Scientist: The target is the HicB family protein from Devosiaceae, which may be one domain of the full protein. Its sequence is:
MDSYLARFQPDGDGYLVTFPDIPEAITGGRTLSEALANAQDGLEVALLTYAGDGRPLPTPSPRPAEGGSFRRISVPAAIVAKLAFIDAFRASGMTQVALAAKLGKGETEVRRMLDPYHKTKLPTIEAGLRALGKRLVVRVEEAA
The starting binder is a nanobody, numbered straight along its chain:
EVQLVESGGGLVQAGGSLRLSCVASGIISSTSALAWYRQPPGNERDWVATIVRSYTAYADSVKGRFTVSRDNAKNTLYLQMNSLEPEDTATYYCWDQDLFIWGQGTLVTVSS

Backbone model:
């Protein structure tokens, strides 16, 4: 499960939120609840945009560099699976036409599978990963 | 397609004031996280201020001198810059966090 550190710095009666691994993603809120929601939304948009721009996803830092109030913000599992498929496709060197043929699907359908902004159902992602020689593994852990 | 267009930059004497505007060409959400960044000549782009609904935050270097605000009816983000210093010289960029887009920038030059 992909997650990213977010620094929640108290700022007056609210919180400033920054992501060490995504410097352009700065947000916040007047309450912790608002700041958490905005952090979640900001992270999701940033990752989908990186993928849409063909940029490598930022590597999550494993721990805080120093001080401050940090939380790990999880990427929803559906988004993680989608991005993992897109990454595997791009690393494979396979064309969209070749993938479509291998899956027995139309090229428009494969284009949608590779569009970060299009929601793709889990069985379709699994089939795409299998065609790329990958196996999707799902683990469930205790919530933080 | 939404575009952000900054305006209001120019040459100003140290100690002076400027008000920057950033107008969106389409409708942006009233809950969008909007920000100002600046890029001093030959340097990296630095965060200046953020506004999310009524929450505002500022870089330490501009606190007390700069004020960010928005007018949702006009799809416009503002930056009021007071007590300007030569170190504030930079190209100022508008940023929409929810759309992950930048404006083209407006140059502010503060002379001593």
């Amino acid at each position: 499960m992909d997650s990213y550190l977010a620094r929640f710095q108290p700022d007056g009666d609210g919180y400033l939120v920054t992501f060490p691994d995504i410097p352009e993603a700065i947000t916040g809120g007047r309450t912790l609840s608002e700041a958490l929601a905005n952090a979640q939304d900001g992270l999701e948009v940033a990752l989908l945009t990186y993928a849409g721009d063909g940029r490598p996803l930022p590597t999550p830092s494993p721990r805080p560099a120093e001080g401050g109030s940090f939380r790990r913000i999880s990427v929803p599992a559906a988004i993680v699976a989608k991005l993992a498929f897109i990454d595997a496709f791009r690393a494979s060197g396979m064309t969209q036409v070749a993938l479509a043929a291998k899956l027995g699907k139309g090229e428009t359908e494969v284009r949608r599978m590779l569009d970060p902004y299009h929601k793709t159902k889990l069985p379709t992602i699994e089939a795409g990963l299998r065609a790329l020689g990958k196996r999707l593994v799902v683990r469930v852990e205790e919530a933080a | 397609e939404v575009q952000l267009v900054e305006s209001g930059g120019g040459l100003v004497q140290a100690g002076g004031s400027l008000r920057l505007s950033c107008v969106a060409s389409g409708i942006i959400s009233s809950t969008s996280a909007l920000a100002w960044y600046r890029q001093p000549p030959g340097n990296e782009r630095d965060w200046v201020a953020t506004i999310v609904r009524s929450y505002t935050a500022y870089a330490d270097s501009v606190k007390g001198r700069f004020t960010v605000s928005r007018d949702n009816a006009k799809n416009t983000l503002y930056l009021q810059m007071n007590s300007l210093e030569p170190e504030d010289t930079a190209t100022y960029y508008c940023w929409d966090q929810d759309l992950f887009i930048w404006g083209q920038g407006t140059l502010v030059t503060v002379s001593s």
Every structure and every effect discussed here is computed by a prediction model, and no experiment has confirmed any of it. The first mutant carries A to H at position 57, in CDR2. What does that replacement do?

Colleague: It is expected to reduce affinity sharply, so the starting design stays the running best. A57 is a small side chain with only slight contact to the target's D11 and L16. With H57, the model finds no binding arrangement it trusts. Histidine is much larger and more polar than alanine, so a likely reason is that this spot has little room for it.

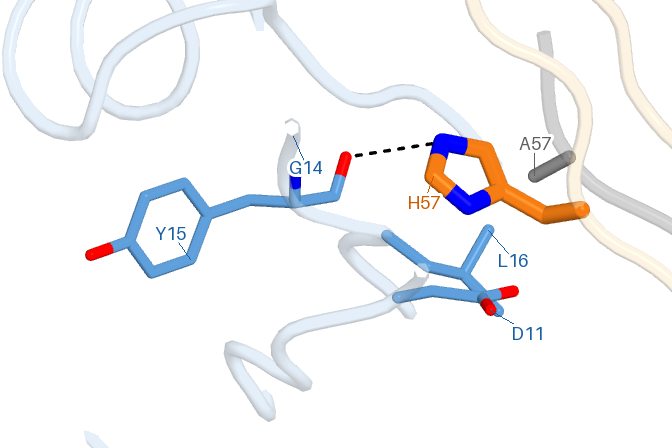
Close-up of A57H, with the old side chain gray, the new one orange and the target's D11, G14, Y15 and L16 blue. Dashes in these pictures mark polar contacts in a single prediction; only those that persist from model to model count as bonds in the text.

Scientist: Next is V to I at position 52, also in CDR2. How does that mutant compare with the running best?

Colleague: This one is expected to reduce affinity, though less drastically, and it is not carried forward. V52 lightly meets the target's T27, G28 and N38. I52 makes fuller contact with T27 and G28, and the binder's Q97 gains a hydrogen bond to the backbone of the target's I26. Those look like gains, so the contacts don't explain the loss. More contact at one residue need not mean a better interface.

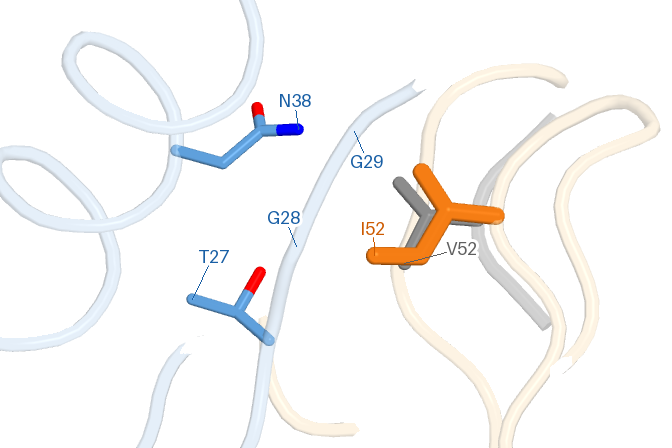
Close-up of V52I beside the target's T27, G28, G29 and N38.

Scientist: One residue along, the replacement is R to W at position 53. What happens there?

Colleague: Affinity is expected to fall sharply, and the running best is unchanged. R53 only grazes the target's E34, a residue of opposite charge. In the W53 mutant the predicted complex loses its confident placement altogether. Tryptophan gives up the positive charge and adds a broad, mostly nonpolar ring system, which probably suits the neighbourhood of an acidic residue less well.

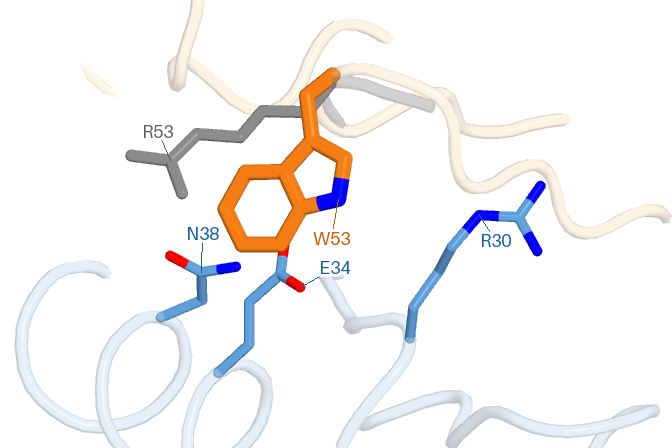
Close-up of R53W laid onto the earlier design's pose, with the target's R30, E34 and N38.

Scientist: Then T to Q at position 50, at the start of the same CDR2 stretch?

Colleague: That replacement is expected to reduce affinity by a wide margin, so it is dropped. T50 sits at the edge of the contact, lightly touching the target's I26 and T27. Once Q50 is in place, the model cannot commit to a way of docking. Glutamine is longer than threonine and carries a polar amide, which may be awkward to accommodate beside I26.

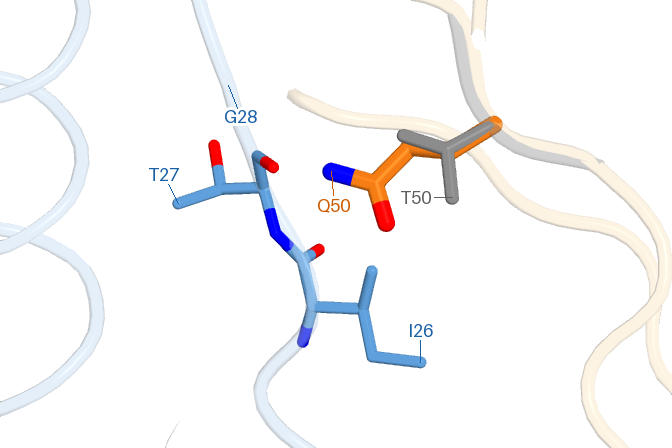
Close-up of T50Q laid onto the earlier design's pose, near the target's I26, T27 and G28.

Scientist: Moving to CDR3, what does F to H at position 100 do?

Colleague: A large drop in affinity is expected, and F100 stays. In the running best, F100 lies against the target's E24, V45, A46, T49 and Y50, a mostly helical surface. No dependable interface is predicted with H100. Histidine keeps an aromatic ring, but a smaller and more polar one, so it probably fills this largely nonpolar site less well.

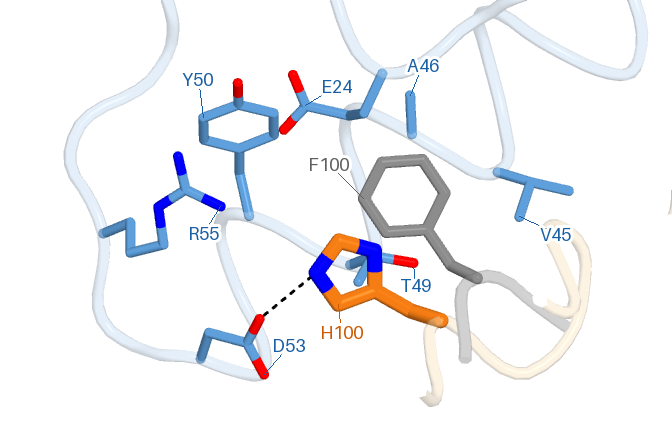
Close-up of F100H with the target's E24, V45, A46, T49, Y50, D53 and R55.

Scientist: Back in CDR2, the next mutant has S to E at position 54. Does it gain or lose?

Colleague: It loses heavily: the replacement is expected to reduce affinity far below the running best, which stands. S54 hydrogen-bonds to the target's R30 through both its backbone and its side chain. A glutamate facing an arginine might seem attractive on charge alone, yet the E54 complex has no reliable predicted pose. The contacts don't say why. Opposite charge by itself is evidently no guarantee here.

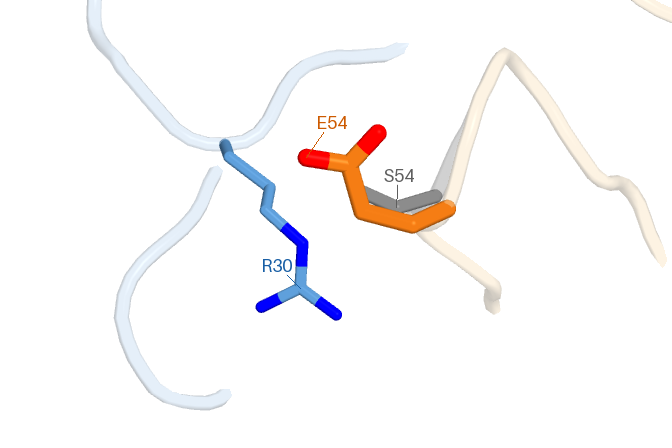
Close-up of S54E laid onto the earlier design's pose, with the target's R30.

Scientist: Position 100 again, this time F to T. What is the effect?

Colleague: Affinity is again expected to fall a long way, and phenylalanine is retained. The ring that covered the target's E24, V45, A46, T49 and Y50 gives way to a short, partly polar side chain, and confidence in the docked arrangement disappears. The simplest inference is lost size: threonine cannot cover that much surface.

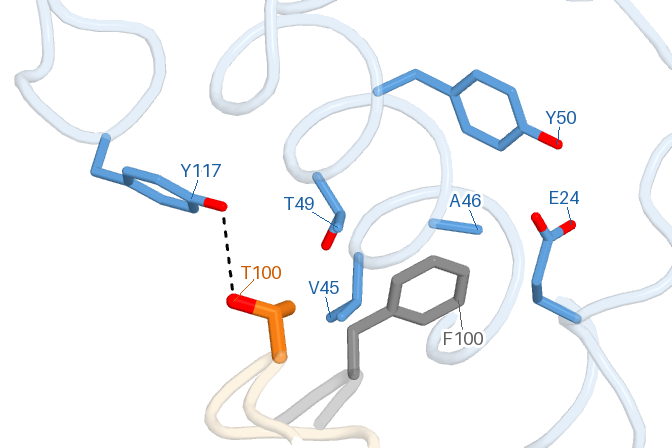
Close-up of F100T with the target's E24, V45, A46, T49, Y50 and Y117.

Scientist: And Y to N at position 55, in the middle of CDR2?

Colleague: The N55 mutant is expected to reduce affinity severely, so Y55 remains. That tyrosine is busy: it hydrogen-bonds to the target's D11 and to the backbone of Y15 and L16, and it lies against G14, Y15, G28, G29 and R30. With asparagine, the model offers no convincing pose. Asparagine can still hydrogen-bond, but it has no ring, so the missing aromatic bulk is a plausible cause.

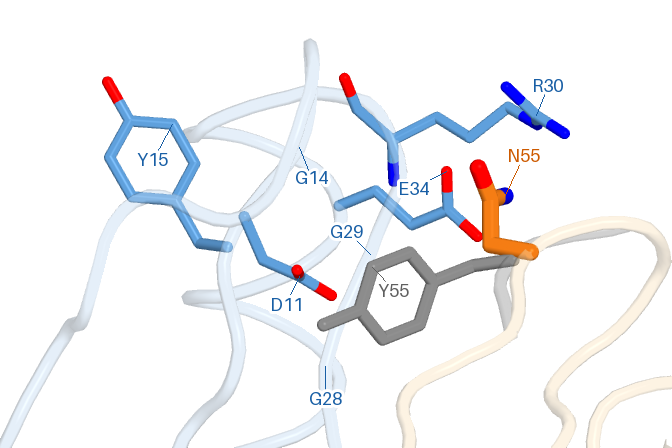
Close-up of Y55N laid onto the earlier design's pose, with the target's D11, G14, Y15, G28, G29, R30 and E34.

Scientist: Position 100 once more, with F to V. How does it fare?

Colleague: It is expected to reduce affinity greatly, and the running best still has F100. Valine is nonpolar, like phenylalanine, but much smaller and without a ring. The contact with the target's E24, V45, A46, T49 and Y50 is no longer confidently predicted. That suggests being greasy is not enough here, and that the side chain also needs reach.

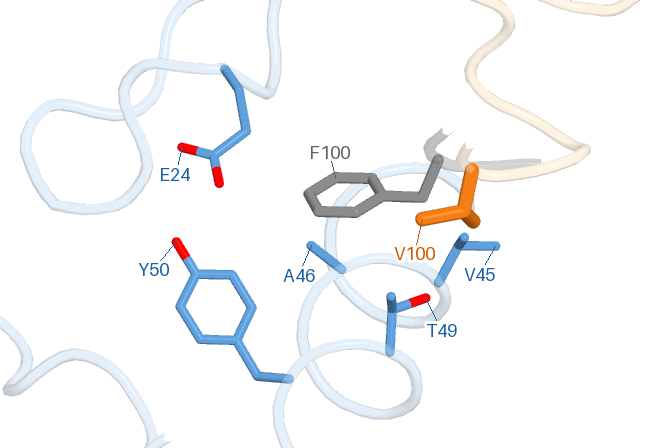
Close-up of F100V laid onto the earlier design's pose, with the target's E24, V45, A46, T49 and Y50.

Scientist: What about F to Y at the same position?

Colleague: That replacement is expected to enhance affinity, and Y100 enters the running best. Y100 keeps every packing contact F100 had, with the target's E24, V45, A46, T49 and Y50, and adds a hydrogen bond to E24. Tyrosine is essentially phenylalanine with a hydroxyl group, so the likely benefit is one polar contact gained without giving up the ring.

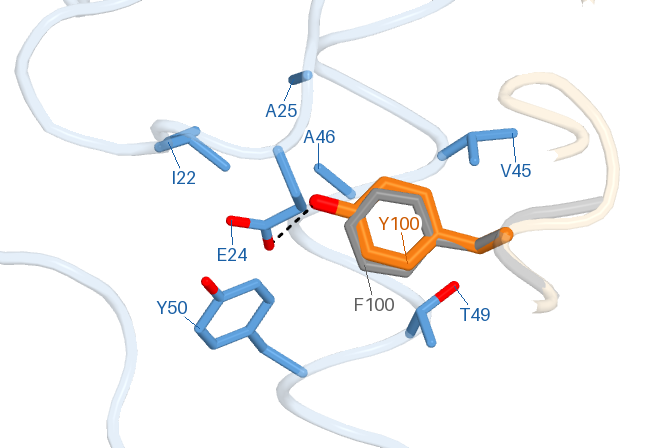
Close-up of F100Y with the target's I22, E24, A25, V45, A46, T49 and Y50.

Scientist: Starting from that design, what does Y to E at position 100 do?

Colleague: It is expected to reduce affinity very strongly, so Y100 is kept. The ring and its hydrogen bond to the target's E24 are replaced by a negative charge, and the model no longer places the binder with confidence. Glutamate next to the target's own E24 probably brings repulsion, on top of the lost aromatic surface.

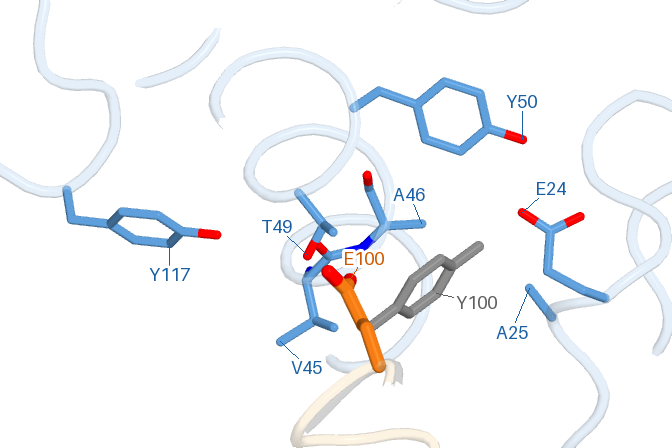
Close-up of Y100E laid onto the earlier design's pose, with the target's E24, A25, V45, A46, T49, Y50 and Y117.

Scientist: In CDR2, consider T to D at position 56. Any change?

Colleague: Affinity is expected to stay about the same, and the replacement is not adopted. T56 only brushes the target's D11. D56 forms a salt bridge with the target's R30, and the binder's Y55 now also packs against D11. One possible reason these gains don't show is that the new negative charge also sits near D11, which is acidic too.

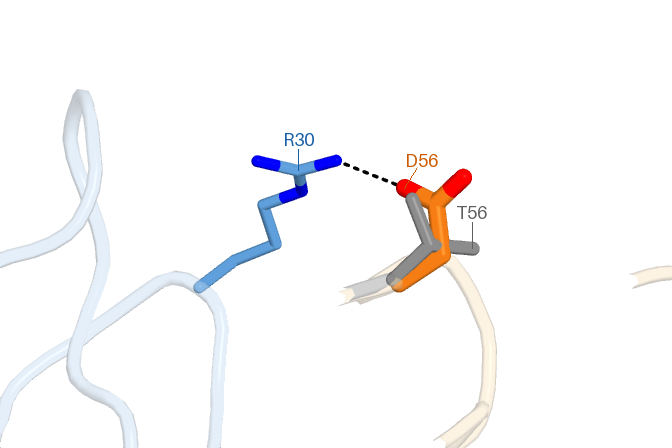
Close-up of T56D with the target's R30.

Scientist: Back to position 100, now Y to M. Where does that mutant land?

Colleague: Far below the running best: it is expected to reduce affinity markedly. Here the contacts can be followed. Y100 reaches five target residues and hydrogen-bonds to E24, while M100 packs only on V45 and T49. The binder's W95 also loses its hydrogen bond to the backbone of E24. Methionine is long and nonpolar but flexible and not aromatic, so it likely covers this surface poorly.

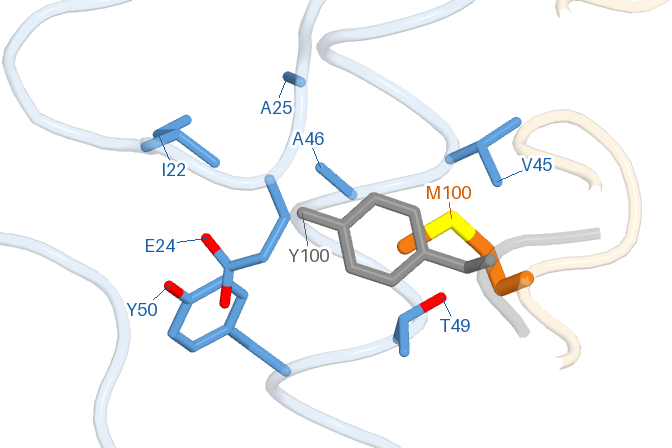
Close-up of Y100M with the target's I22, E24, A25, V45, A46, T49 and Y50.

Scientist: And Y to N at position 100?

Colleague: A steep loss of affinity is expected, and Y100 stays. N100 finds hydrogen bonds to the target's T49 and Y117, but packs only on T49. Contacts fall away elsewhere too: W47 leaves the target's L16, W95 loses its bond to the backbone of E24, and Q97 no longer packs on A25. Two new hydrogen bonds apparently don't make up for the lost ring and the loosened surroundings.

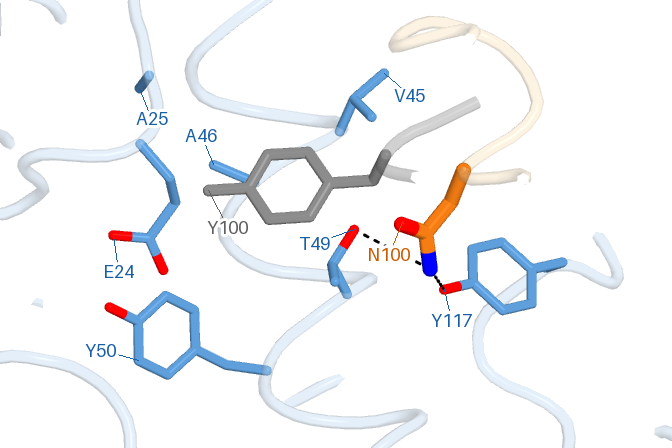
Close-up of Y100N with the target's E24, A25, V45, A46, T49, Y50 and Y117.

Scientist: Suppose position 100 goes from Y to R, putting a positive charge near the target's E24.

Colleague: Even so, the replacement is expected to reduce affinity drastically, and it is set aside. R100 could in principle attract E24, but no trustworthy pose emerges. Arginine is long enough, yet it is charged and lacks an aromatic ring, which probably fits badly against V45 and A46.

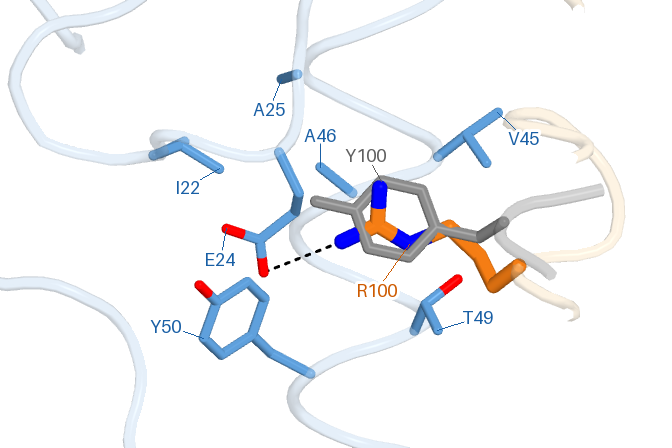
Close-up of Y100R with the target's I22, E24, A25, V45, A46, T49 and Y50.

Scientist: Now Y to F at position 55, which removes only a hydroxyl group. What follows?

Colleague: It is expected to enhance affinity, so F55 joins Y100 in the running best. The hydrogen bonds to the target's D11 and to the backbone of Y15 and L16 are gone. The ring still packs on G14, Y15, L16, G28 and G29, and now on D11 as well. Nearby, the binder's A33 and V52 pack on T27, and Y37 packs on I26. A fair inference is that closer packing outweighs the lost hydrogen bonds.

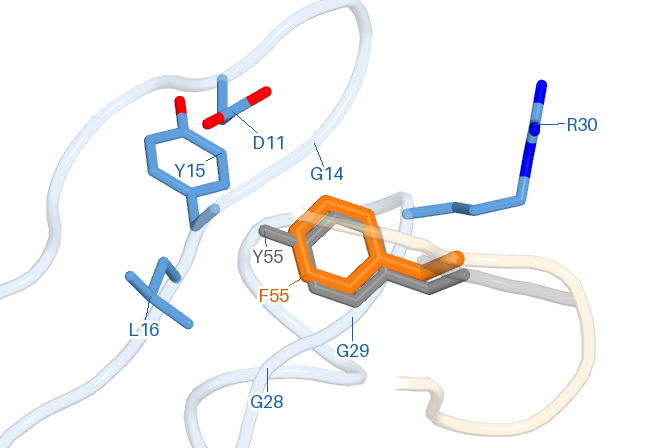
Close-up of Y55F with the target's D11, G14, Y15, L16, G28, G29 and R30.

Scientist: On that background, what does T to I do at position 50?

Colleague: Little overall: affinity is expected to be roughly unchanged, and T50 is kept. Threonine has only light contact with the target's L16 and I26, whereas I50 packs on I26 and T27. Against that, the binder's A57 loses its packing on L16. The gain and the loss may simply offset each other.

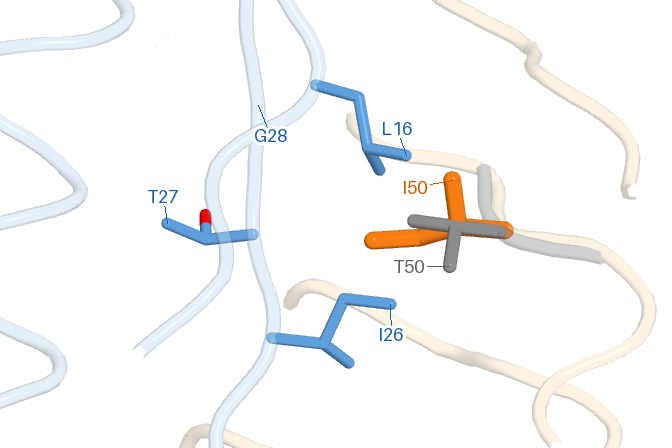
Close-up of T50I with the target's L16, I26, T27 and G28.

Scientist: The last mutant has A to V at position 33, in CDR1. Does it help?

Colleague: No, it is expected to reduce affinity, and A33 remains. V33 still packs on the target's T27, as alanine did. But V52 loses its packing on T27 and G28, and A57 loses its packing on L16. Valine is bulkier, so it may be crowding its neighbours away from the target.

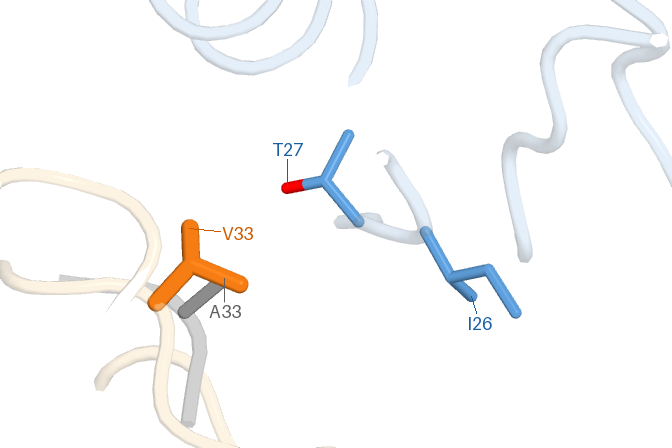
Close-up of A33V with the target's I26 and T27.

Scientist: So which design ends up best, and what separates it from the start?

Colleague: The one carrying two replacements, F to Y at position 100 and Y to F at position 55. It is expected to have far higher affinity than the starting design, and its modelled interface is confident. Its sequence is:
EVQLVESGGGLVQAGGSLRLSCVASGIISSTSALAWYRQPPGNERDWVATIVRSFTAYADSVKGRFTVSRDNAKNTLYLQMNSLEPEDTATYYCWDQDLYIWGQGTLVTVSS

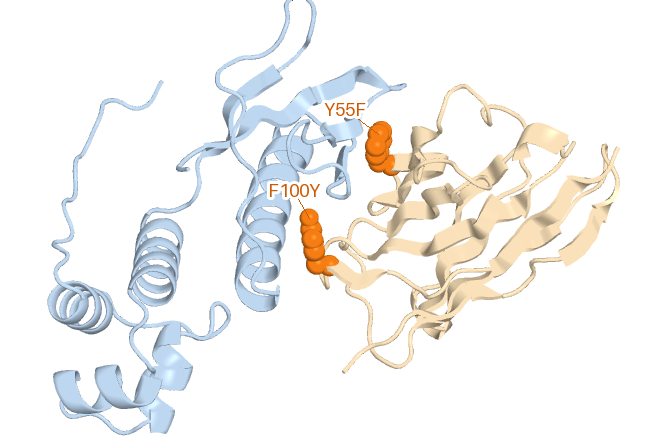
The whole final complex, with the target pale blue, the binder pale orange and the side chains that differ from the start shown as orange spheres.

Scientist: What, then, does this target want from a binder?

Colleague: The predictions favor two aromatic anchors. At position 100, facing the target's E24, V45, A46, T49 and Y50, they favor a large ring with a hydroxyl group. Phenylalanine is second best, and H, T, V, E, M, N and R all fall far behind. Size, charge or hydrogen bonding alone doesn't rescue that position.

At position 55, against D11, G14, Y15, L16, G28 and G29, they favor a plain phenyl ring over tyrosine, and asparagine does badly. So a hydroxyl group helps at one anchor and not at the other.

Around these, W47 packs on L16 and I26, W95 on E24, and Q97 hydrogen-bonds to the backbone of I26 and G42. None of those three was varied, so their importance is inferred from contacts alone.

Scientist: And what is best avoided?

Colleague: Mostly, added bulk in the tight parts of CDR1 and CDR2. The predictions favor alanine at 33 and 57 and valine at 52 over the larger side chains tried, although the loss at 52 remains unexplained. Position 50 tolerates isoleucine but not glutamine. R53 and S54 are better left alone than changed to W and E. Aspartate at 56 is neutral, even with its salt bridge to R30, so a new charged contact shouldn't be assumed to pay off.